# Reshaping a nanobody against a Pseudomonas lipoprotein

The target is a lipoprotein from Pseudomonas: MLKKMSSLFCLVLFAFALSGCGDDKGQEFVGRWTGENKTRMGKPTYVMDISKDGEVFHINLETTADIVGYGKMKKDLQRLEAKAESDSVLSMAGGLATMRLEGKVIHFDGTTYSRSK

The starting binder is a nanobody, numbered sequentially along its chain: EVQLLESGGGEVQPGGSLRLSCAASGFTISTYGMSWYRQAPGKQREWVSTILRDGSTKYAESVKGRFTISRDNAKNTLYLQMSSLRAEDTAVYYCAKPGPFATTFSPFSFSWGQGTLVTVKP

Predicted starting complex, target first:
């Protein structure tokens, strides 16, 4: 009896309100994440702001690094889209790359990210 | 030397169509996933579309159903067919190639073209 009401509750919510019952996939990615790396070009730092709108994730990626030929630290900003393949994997920019959540960190593009406050 | 040259931009009425081209040299486009990005004045650069090495295509939600990415491997050229254009599609459009040693979203390994301006009159 409670299971039938729970199933009907999800159907009713989908019909009249937010479609929420199946839309939690990847929710733990949402938030602000910071990372840094060491490369031959220096020590870039990264900030990802990840938000969710329905089944689509939006990522604002800020990269700060000393780019060869520019002399000083430069910021680069880009906005990407992703979709959840699971609770722990996002498929980025049409599948060119993936982002993986393991425990409290994200692994993406050779960099490990920690949640920022 | 890797070079990407975008063309085909211009002024168009709402609802109109344009085809953008990106002539590539210094590499074989079919060996990489290739993408289009765009940047409107005062906004950050945003991903628009990708064609993967296997030929499958993906689109940002804002352009799905209106834009088609394709390539001609014999001409080493990437295309973006845009239809049902809207004022919010006004931007400089760039094609992008990932680098051979960097991950797909490292801004320091992407090769970018010079861009081609698309203006959709309000």
């Amino acid at each position: 009896m409670l299971k039938k009401m729970s199933s009907l509750f999800c159907l009713v919510l989908f019909a009249f309100a937010l479609s929420g019952c199946g839309d939690d996939k990847g929710q733990e990615f949402v938030g602000r994440w910071t990372g840094e790396n060491k490369t031959r070009m220096g020590k870039p730092t990264y900030v990802m702001d990840i938000s969710k709108d329905g089944e689509v994730f939006h990522i604002n990626l800020e990269t700060t690094a000393d780019i060869v030929g520019y002399g000083k630290m430069k910021k680069d900003l880009q906005r990407l889209e992703a979709k959840a393949e699971s609770d722990s994997v996002l498929s980025m920019a049409g599948g060119l790359a993936t982002m993986r959540l393991e425990g409290k960190v994200i692994h993406f593009d050779g960099t490990t990210y920690s949640r920022s406050k | 030397e890797v070079q990407l040259l975008e063309s085909g931009g211009g002024e168009v009425q709402p609802g109109g169509s344009l085809r953008l081209s990106c002539a590539a040299s210094g590499f074989t486009i079919s060996t990489y996933g290739m993408s289009w990005y765009r940047q409107a004045p005062g906004k950050q650069r945003e991903w628009v579309s990708t064609i993967l090495r296997d030929g499958s295509t993906k689109y940002a939600e804002s352009v799905k159903g209106r834009f088609t990415i394709s390539r001609d491997n014999a001409k080493n050229t990437l295309y973006l067919q845009m239809s049902s254009l809207r004022a919010e599609d006004t931007a400089v459009y760039y094609c992008a190639k990932p680098g051979p040693f960097a991950t797909t979203f490292s801004p320091f390994s992407f090769s970018w073209g010079q861009g081609t301006l698309v203006t959709v009159k309000p």

All structures and binding outcomes here are computed predictions, not measurements.

## Round 1: Serine 106 to lysine

Ser106, in the binder's CDR3 loop, only grazes target Asp109. Taken alone, the lysine variant is predicted to bind far less tightly than the starting design, our first template.

No reliable binding arrangement emerges. Lysine near an aspartate sounds attractive, but this part of the loop may lack room for a long side chain. Serine stays.

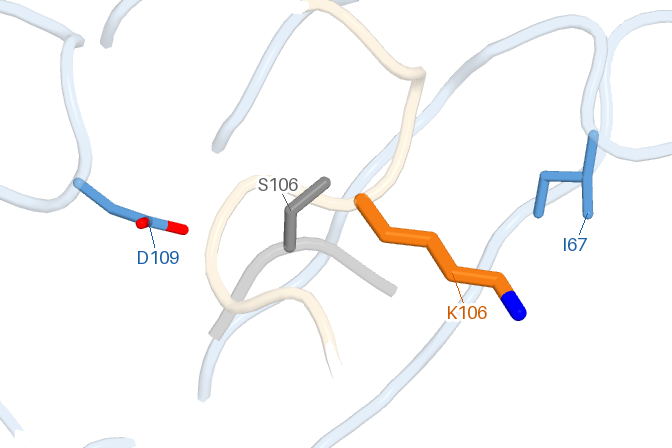
Serine 106 to lysine near target Ile67 and Asp109, with the old side chain gray, the new one orange and target residues blue. These views use one predicted model apiece and draw its polar contacts as dashes; a bond that most other predictions lack is treated as absent in the text.

## Round 2: Threonine 103 to aspartate

Thr103, also in CDR3, rests against target Asp109. Were the binder to take on aspartate here, the expected result would be an improvement in binding.

Asp103 only brushes target Thr39 and Asp109, but the binder's Phe108 gains contacts with target Lys74 and Asp76. The benefit may therefore be indirect, with the loop settling differently. This variant becomes the template.

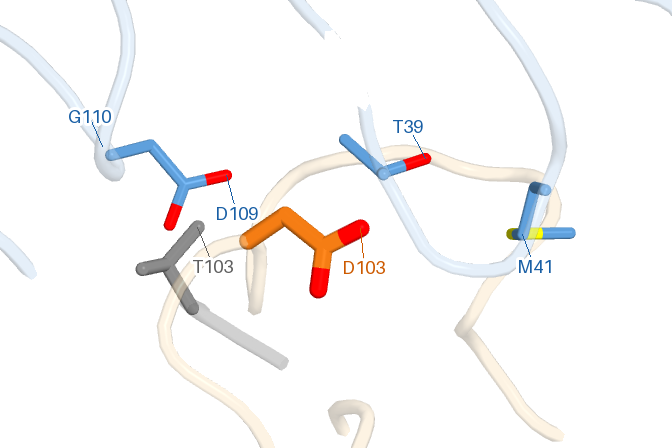
Threonine 103 to aspartate, with target Thr39, Met41, Asp109 and Gly110.

## Round 3: Phenylalanine 105 to alanine

Phe105 of CDR3 nestles among target Leu80, Ala93, Leu96, Ala97, Phe108 and Asp109, and its backbone hydrogen-bonds to that aspartate. In prediction, the alanine variant looks like a far worse binder than the template.

The complex cannot be modelled with confidence. A methyl group presumably leaves empty the largely hydrophobic space that the ring fills, and the replacement is dropped.

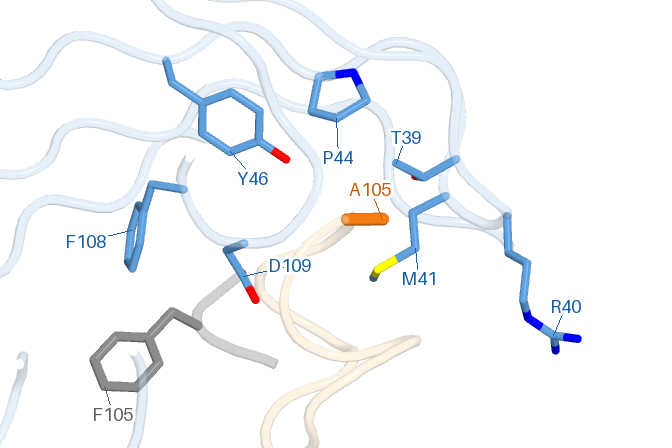
Phenylalanine 105 to alanine, laid onto the template's pose, with target residues including Tyr46, Phe108 and Asp109.

## Round 4: Leucine 52 to phenylalanine

Leu52, in the binder's CDR2, leans on target Leu96. What happens to predicted binding with phenylalanine is that it falls sharply.

The variant has no dependable placement on the target. Both side chains are hydrophobic, so shape is the likelier problem: a broad, rigid ring may fit poorly against this target loop. Leucine remains.

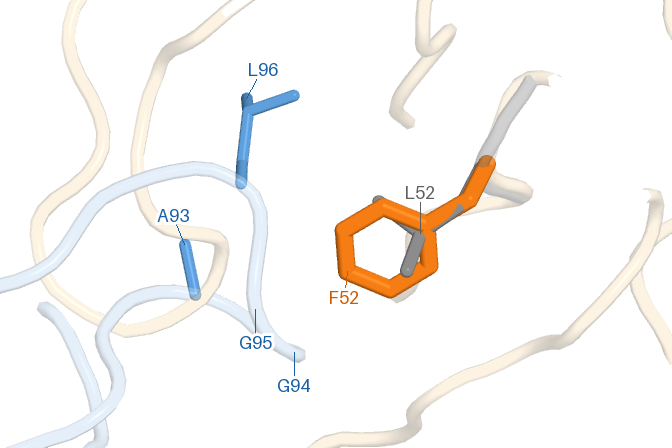
Leucine 52 to phenylalanine, overlaid on the template's pose beside target Ala93, Gly94, Gly95 and Leu96.

## Round 5: Phenylalanine 108 to isoleucine

The binder's own Phe108, in CDR3, spreads across target Met41, Thr63, Ala65, Ile67, Lys74, Lys75 and Asp76. Isoleucine is predicted to render the binder much less potent at binding than the template.

Its contacts are too uncertain to describe. A smaller, branched side chain probably cannot cover these strands and neighbouring loops as a flat ring does, so phenylalanine is kept.

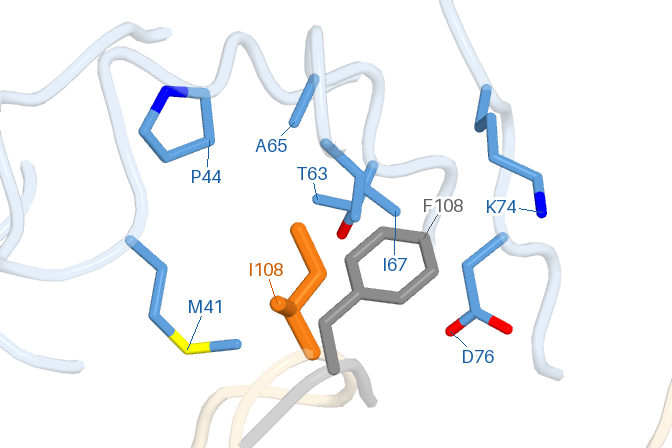
Phenylalanine 108 to isoleucine, with target residues including Thr63, Ala65, Ile67, Lys74 and Asp76.

## Round 6: Proline 107 to asparagine

Pro107 of CDR3 sits against Asp76 on a target strand. Predicted affinity for the asparagine variant drops far below the template's.

No trustworthy complex results. Proline restricts its own backbone and may thereby position the binder's Phe105 and Phe108, a job the more flexible asparagine would do poorly. The template is unchanged.

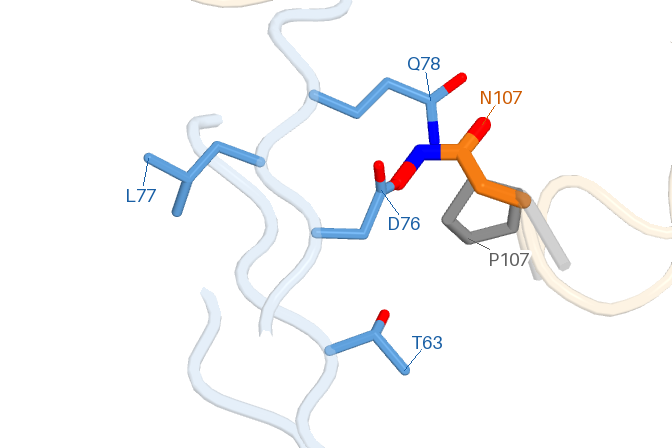
Proline 107 to asparagine, with target Thr63, Asp76, Leu77 and Gln78.

## Round 7: Phenylalanine 108 to glutamate

We return to the CDR3 ring covering the target patch around Thr63, Ala65, Ile67 and Asp76. Taken alone, the glutamate variant is expected to bind less tightly than the template.

Glu108 keeps the contact with target Ile67 and hydrogen-bonds to target Tyr46, but gives up the rest of the patch. Binder Phe101 and Phe105 also lose their packing against target Arg40 and Leu96, respectively. The new polar bond apparently cannot repay the lost surface, and glutamate is set aside.

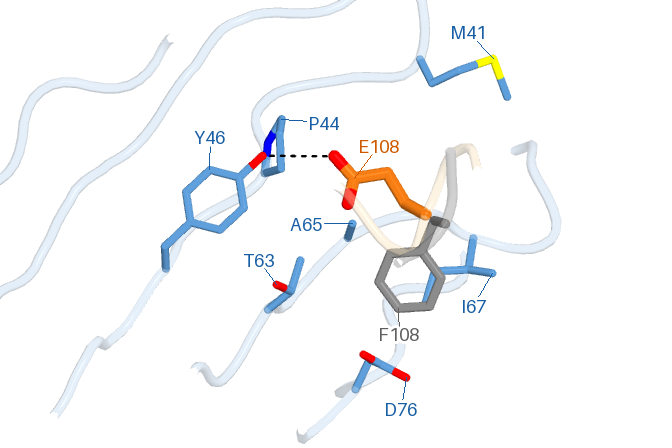
Phenylalanine 108 to glutamate, with target residues including Tyr46, Thr63, Ile67 and Asp76.

## Round 8: Proline 107 to phenylalanine

This replacement puts an aromatic ring where CDR3's proline meets target Asp76. Were the binder to take it on, the predicted result would be a large loss of binding.

Where the variant would sit is unclear. Like asparagine, phenylalanine removes proline's backbone constraint, which suggests that loop geometry matters more here than added hydrophobic surface. Proline stays.

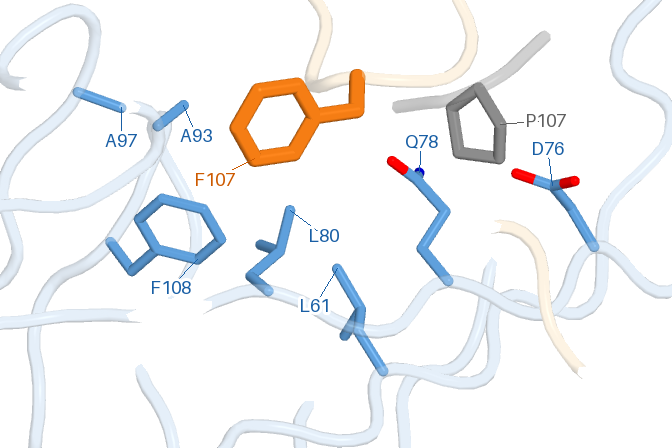
Proline 107 to phenylalanine, with target residues including Leu61, Asp76, Gln78 and Leu80.

## Round 9: Serine 109 to arginine

The binder's Ser109, in CDR3, makes only glancing contact with target Met41. As modelled, the arginine variant looks like a much worse binder than the template.

It finds no convincing docked position. A long, charged side chain might crowd the loop beside binder Phe108, though no contacts establish this. Serine is retained.

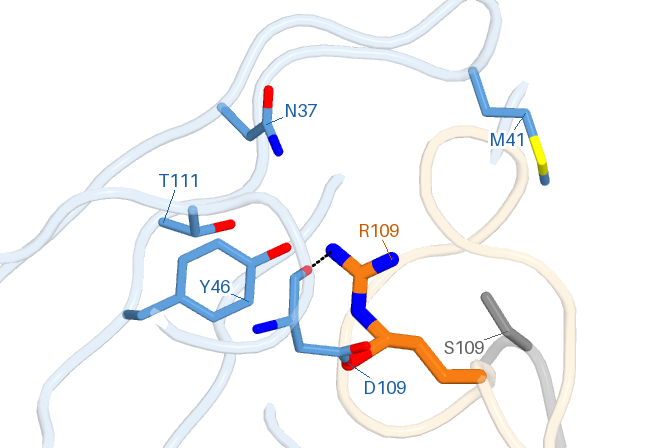
Serine 109 to arginine, with target Asn37, Met41, Tyr46, Asp109 and Thr111.

## Round 10: Threonine 104 to serine

Thr104 of CDR3 hydrogen-bonds through its backbone to target Asp109. What happens to computed binding with serine is that it goes up.

Ser104 makes the same bond, so the contacts do not explain the gain. Shedding threonine's methyl branch may let the backbone sit more comfortably. The new template carries Asp103 and Ser104.

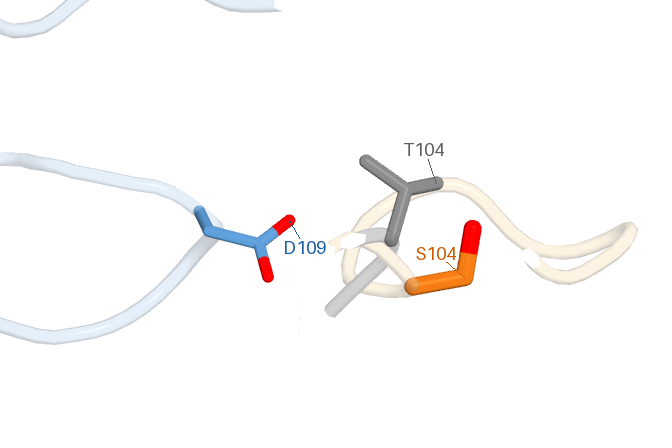
Threonine 104 to serine, beside target Asp109.

## Round 11: Serine 56 to arginine

Ser56, in the binder's CDR2, has no lasting contact with the target. Arginine is expected to render the binder far less potent at binding than the template.

Arg56 does not engage the target either, yet binder Ser104 loses its backbone bond to target Asp109, and binder Phe105 parts from target Ala97. A change outside the interface can apparently disturb the seating of CDR3, by a route that is unclear. The template stands.

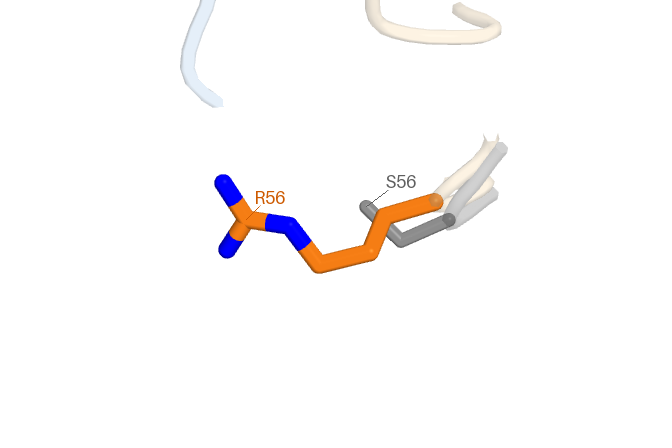
Serine 56 to arginine, with no target residue near enough to draw.

## Round 12: Serine 104 to lysine

Ser104 holds target Asp109 through the CDR3 backbone, and lysine brings a positive charge to that spot. Predicted affinity for this variant goes down steeply from the template's.

Lys104 lies against Asp109, but the hydrogen bond is gone and no salt bridge replaces it. Binder Trp47 and Phe105 also lose contact with target Leu80 and Ala93, respectively. Backbone fit seems to count for more here than opposite charge, and serine is kept.

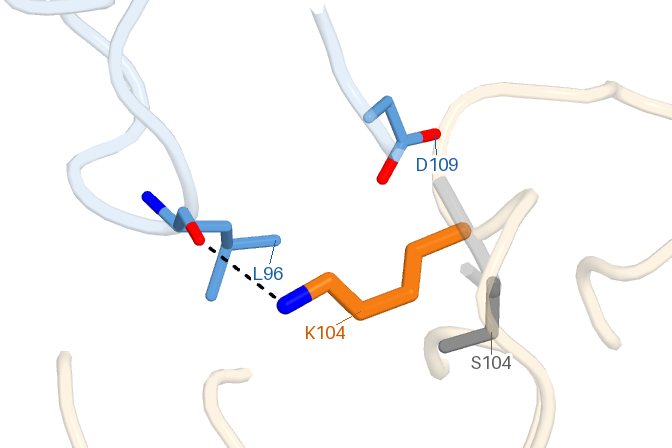
Serine 104 to lysine, with target Leu96 and Asp109.

## Round 13: Proline 107 to asparagine, with Ser104 present

The replacement from round 6 recurs on the current template, where CDR3's Pro107 touches target Thr63 as well as Asp76. Taken alone, it is predicted to make the binder hold the target far less tightly.

Again the bound arrangement is uncertain. Serine at binder position 104 does not seem to relieve the need for a constrained backbone, so proline remains.

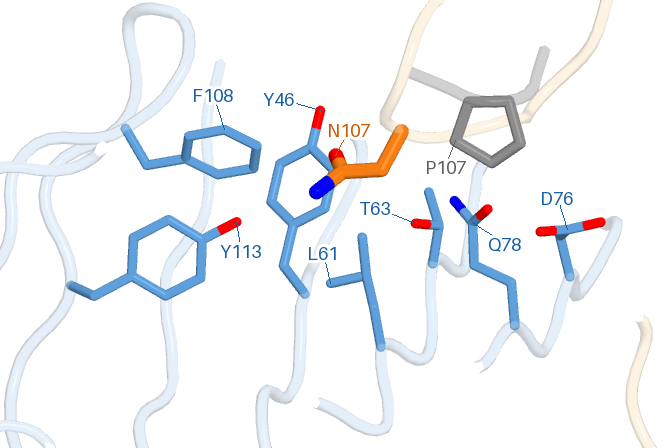
Proline 107 to asparagine, laid onto the template's pose, with target residues including Thr63, Asp76 and Gln78.

## Round 14: Phenylalanine 101 to proline

Phe101 of CDR3 just skims target Arg40. Were the binder to take on proline here, the computed result would be a severe loss of binding.

Pro101 makes no consistent target contact, and binder Thr50 loses its packing against target Leu96. These changes seem small for so large an effect; proline may force an unsuitable bend near the start of the loop. The replacement is discarded.

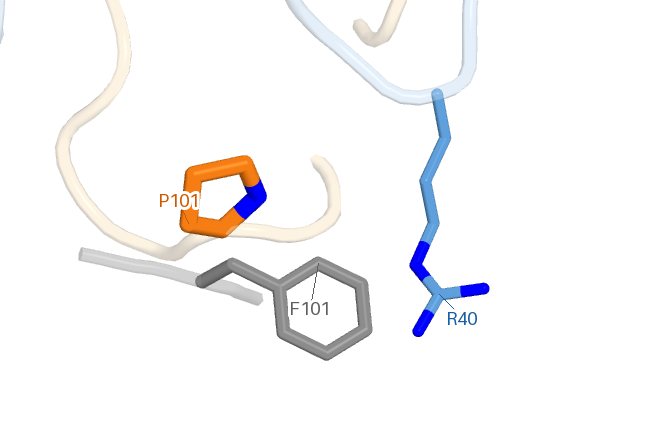
Phenylalanine 101 to proline, beside target Arg40.

## Round 15: Phenylalanine 105 to isoleucine

CDR3's Phe105 still occupies the site formed by target Leu80, Ala93, Leu96, Ala97 and Phe108, with its backbone bonded to target Asp109. The isoleucine variant looks, in prediction, like a far worse binder than the template.

As with alanine, no credible complex emerges. Hydrophobicity alone appears insufficient, and the site probably needs the ring's reach and flatness. Phenylalanine stays.

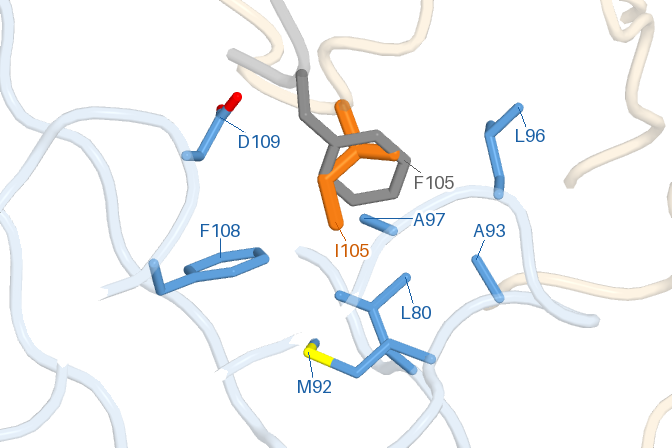
Phenylalanine 105 to isoleucine, with target residues including Leu80, Ala93, Leu96, Ala97 and Phe108.

## Round 16: Lysine 58 to glycine

Lys58, in the binder's CDR2, lies against target Gly94. What happens to modelled binding with glycine is that it rises.

Gly58 hardly reaches Gly94, and no new contact accounts for the improvement. Perhaps holding a long, charged side chain against this uncharged loop costs more than it returns. Gly58 joins Asp103 and Ser104 in the template.

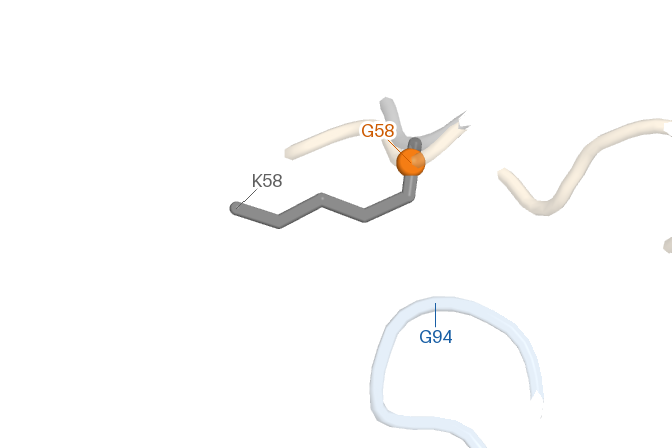
Lysine 58 to glycine, beside target Gly94.

## Round 17: Leucine 52 to arginine

CDR2's Leu52 now touches target Gly95 and Leu96. Arginine is predicted to leave the binder about as potent at binding as the template.

Arg52 keeps the Gly95 contact and loses Leu96. Its flexible chain may adapt where phenylalanine's rigid ring cannot, although the two are tested on different templates. With no clear gain, leucine is retained.

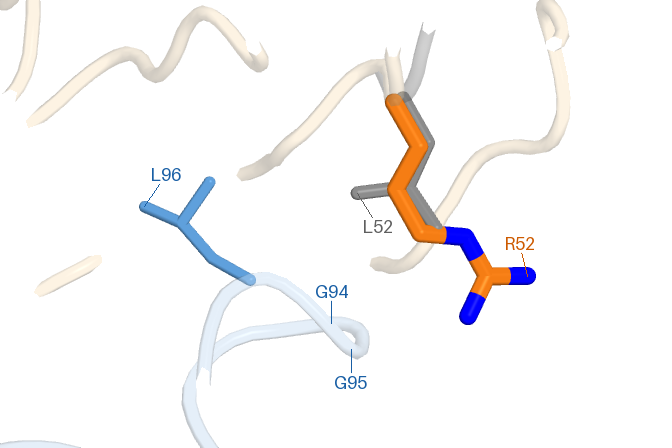
Leucine 52 to arginine, with target Gly94, Gly95 and Leu96.

## Round 18: Threonine 50 to tryptophan

Thr50 of CDR2 hydrogen-bonds to the backbone of target Ala93 and presses against target Leu96. Predicted affinity for the tryptophan variant falls far below the template's.

The binder cannot be placed reliably. Tryptophan removes the hydroxyl and adds a large ring system, probably breaking the bond and crowding the target loop. Threonine stays.

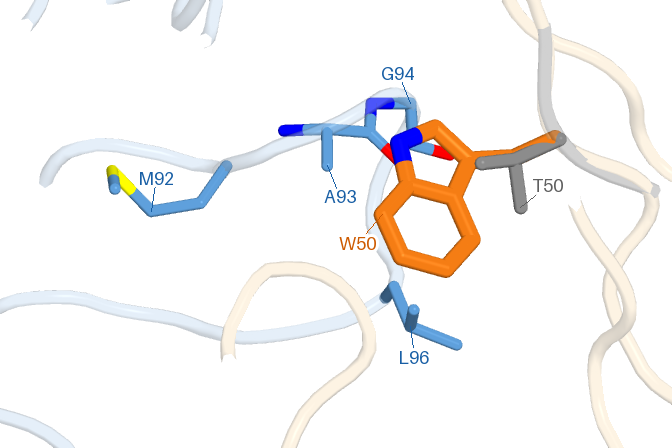
Threonine 50 to tryptophan, overlaid on the template's pose, with target Met92, Ala93, Gly94 and Leu96.

## What this target wants from a binder

The best design combines threonine 103 to aspartate, threonine 104 to serine and lysine 58 to glycine. Its interface is confidently modelled, and it is predicted to bind far better than the starting design.

Its sequence is: EVQLLESGGGEVQPGGSLRLSCAASGFTISTYGMSWYRQAPGKQREWVSTILRDGSTGYAESVKGRFTISRDNAKNTLYLQMSSLRAEDTAVYYCAKPGPFADSFSPFSFSWGQGTLVTVKP

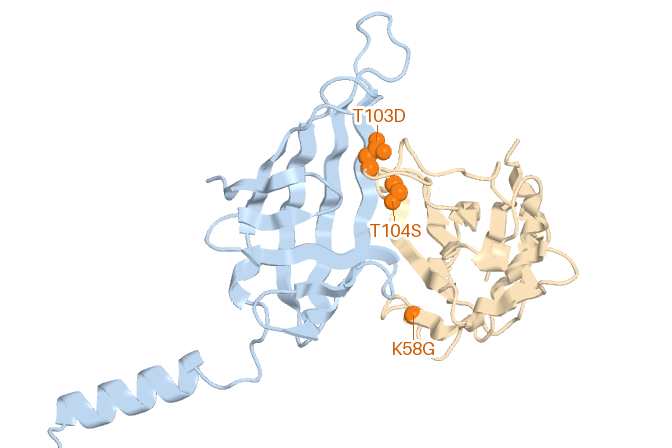
The whole final complex, with the target pale blue, the binder pale orange and the side chains that differ from the start as orange spheres.

The predictions favor a CDR3 that presents two aromatic rings. Binder Phe105 fills the hydrophobic site around target Leu80, Leu96 and Phe108, while binder Phe108 covers target Thr63, Ala65, Ile67, Lys74 and Asp76. Proline is preferred between them at 107. The backbone of binder residues 104 to 106 hydrogen-bonds to target Asp109, with small serines favored at 104 and 106 and aspartate just before them at 103.

Against the target loop from Ala93 to Leu96, the predictions favor a CDR2 with a small hydrogen-bonding threonine at 50, leucine or flexible arginine at 52, and glycine over lysine at 58.

The framework also contributes, though no round tests it. Binder Arg45 forms a salt bridge with target Asp76, binder Arg45 and Trp47 bond backbone to backbone with target Arg79, and binder Tyr37 and Trp47 rest on target Leu80.

The predictions argue against trading either key ring for a smaller or charged side chain, placing bulky aromatics at binder positions 50 or 52, removing Pro107, or adding proline at 101. They also disfavor lysine at 104 or 106 and arginine at 56 or 109. Near target Asp109, they reward small side chains and a well-placed backbone over added positive charge.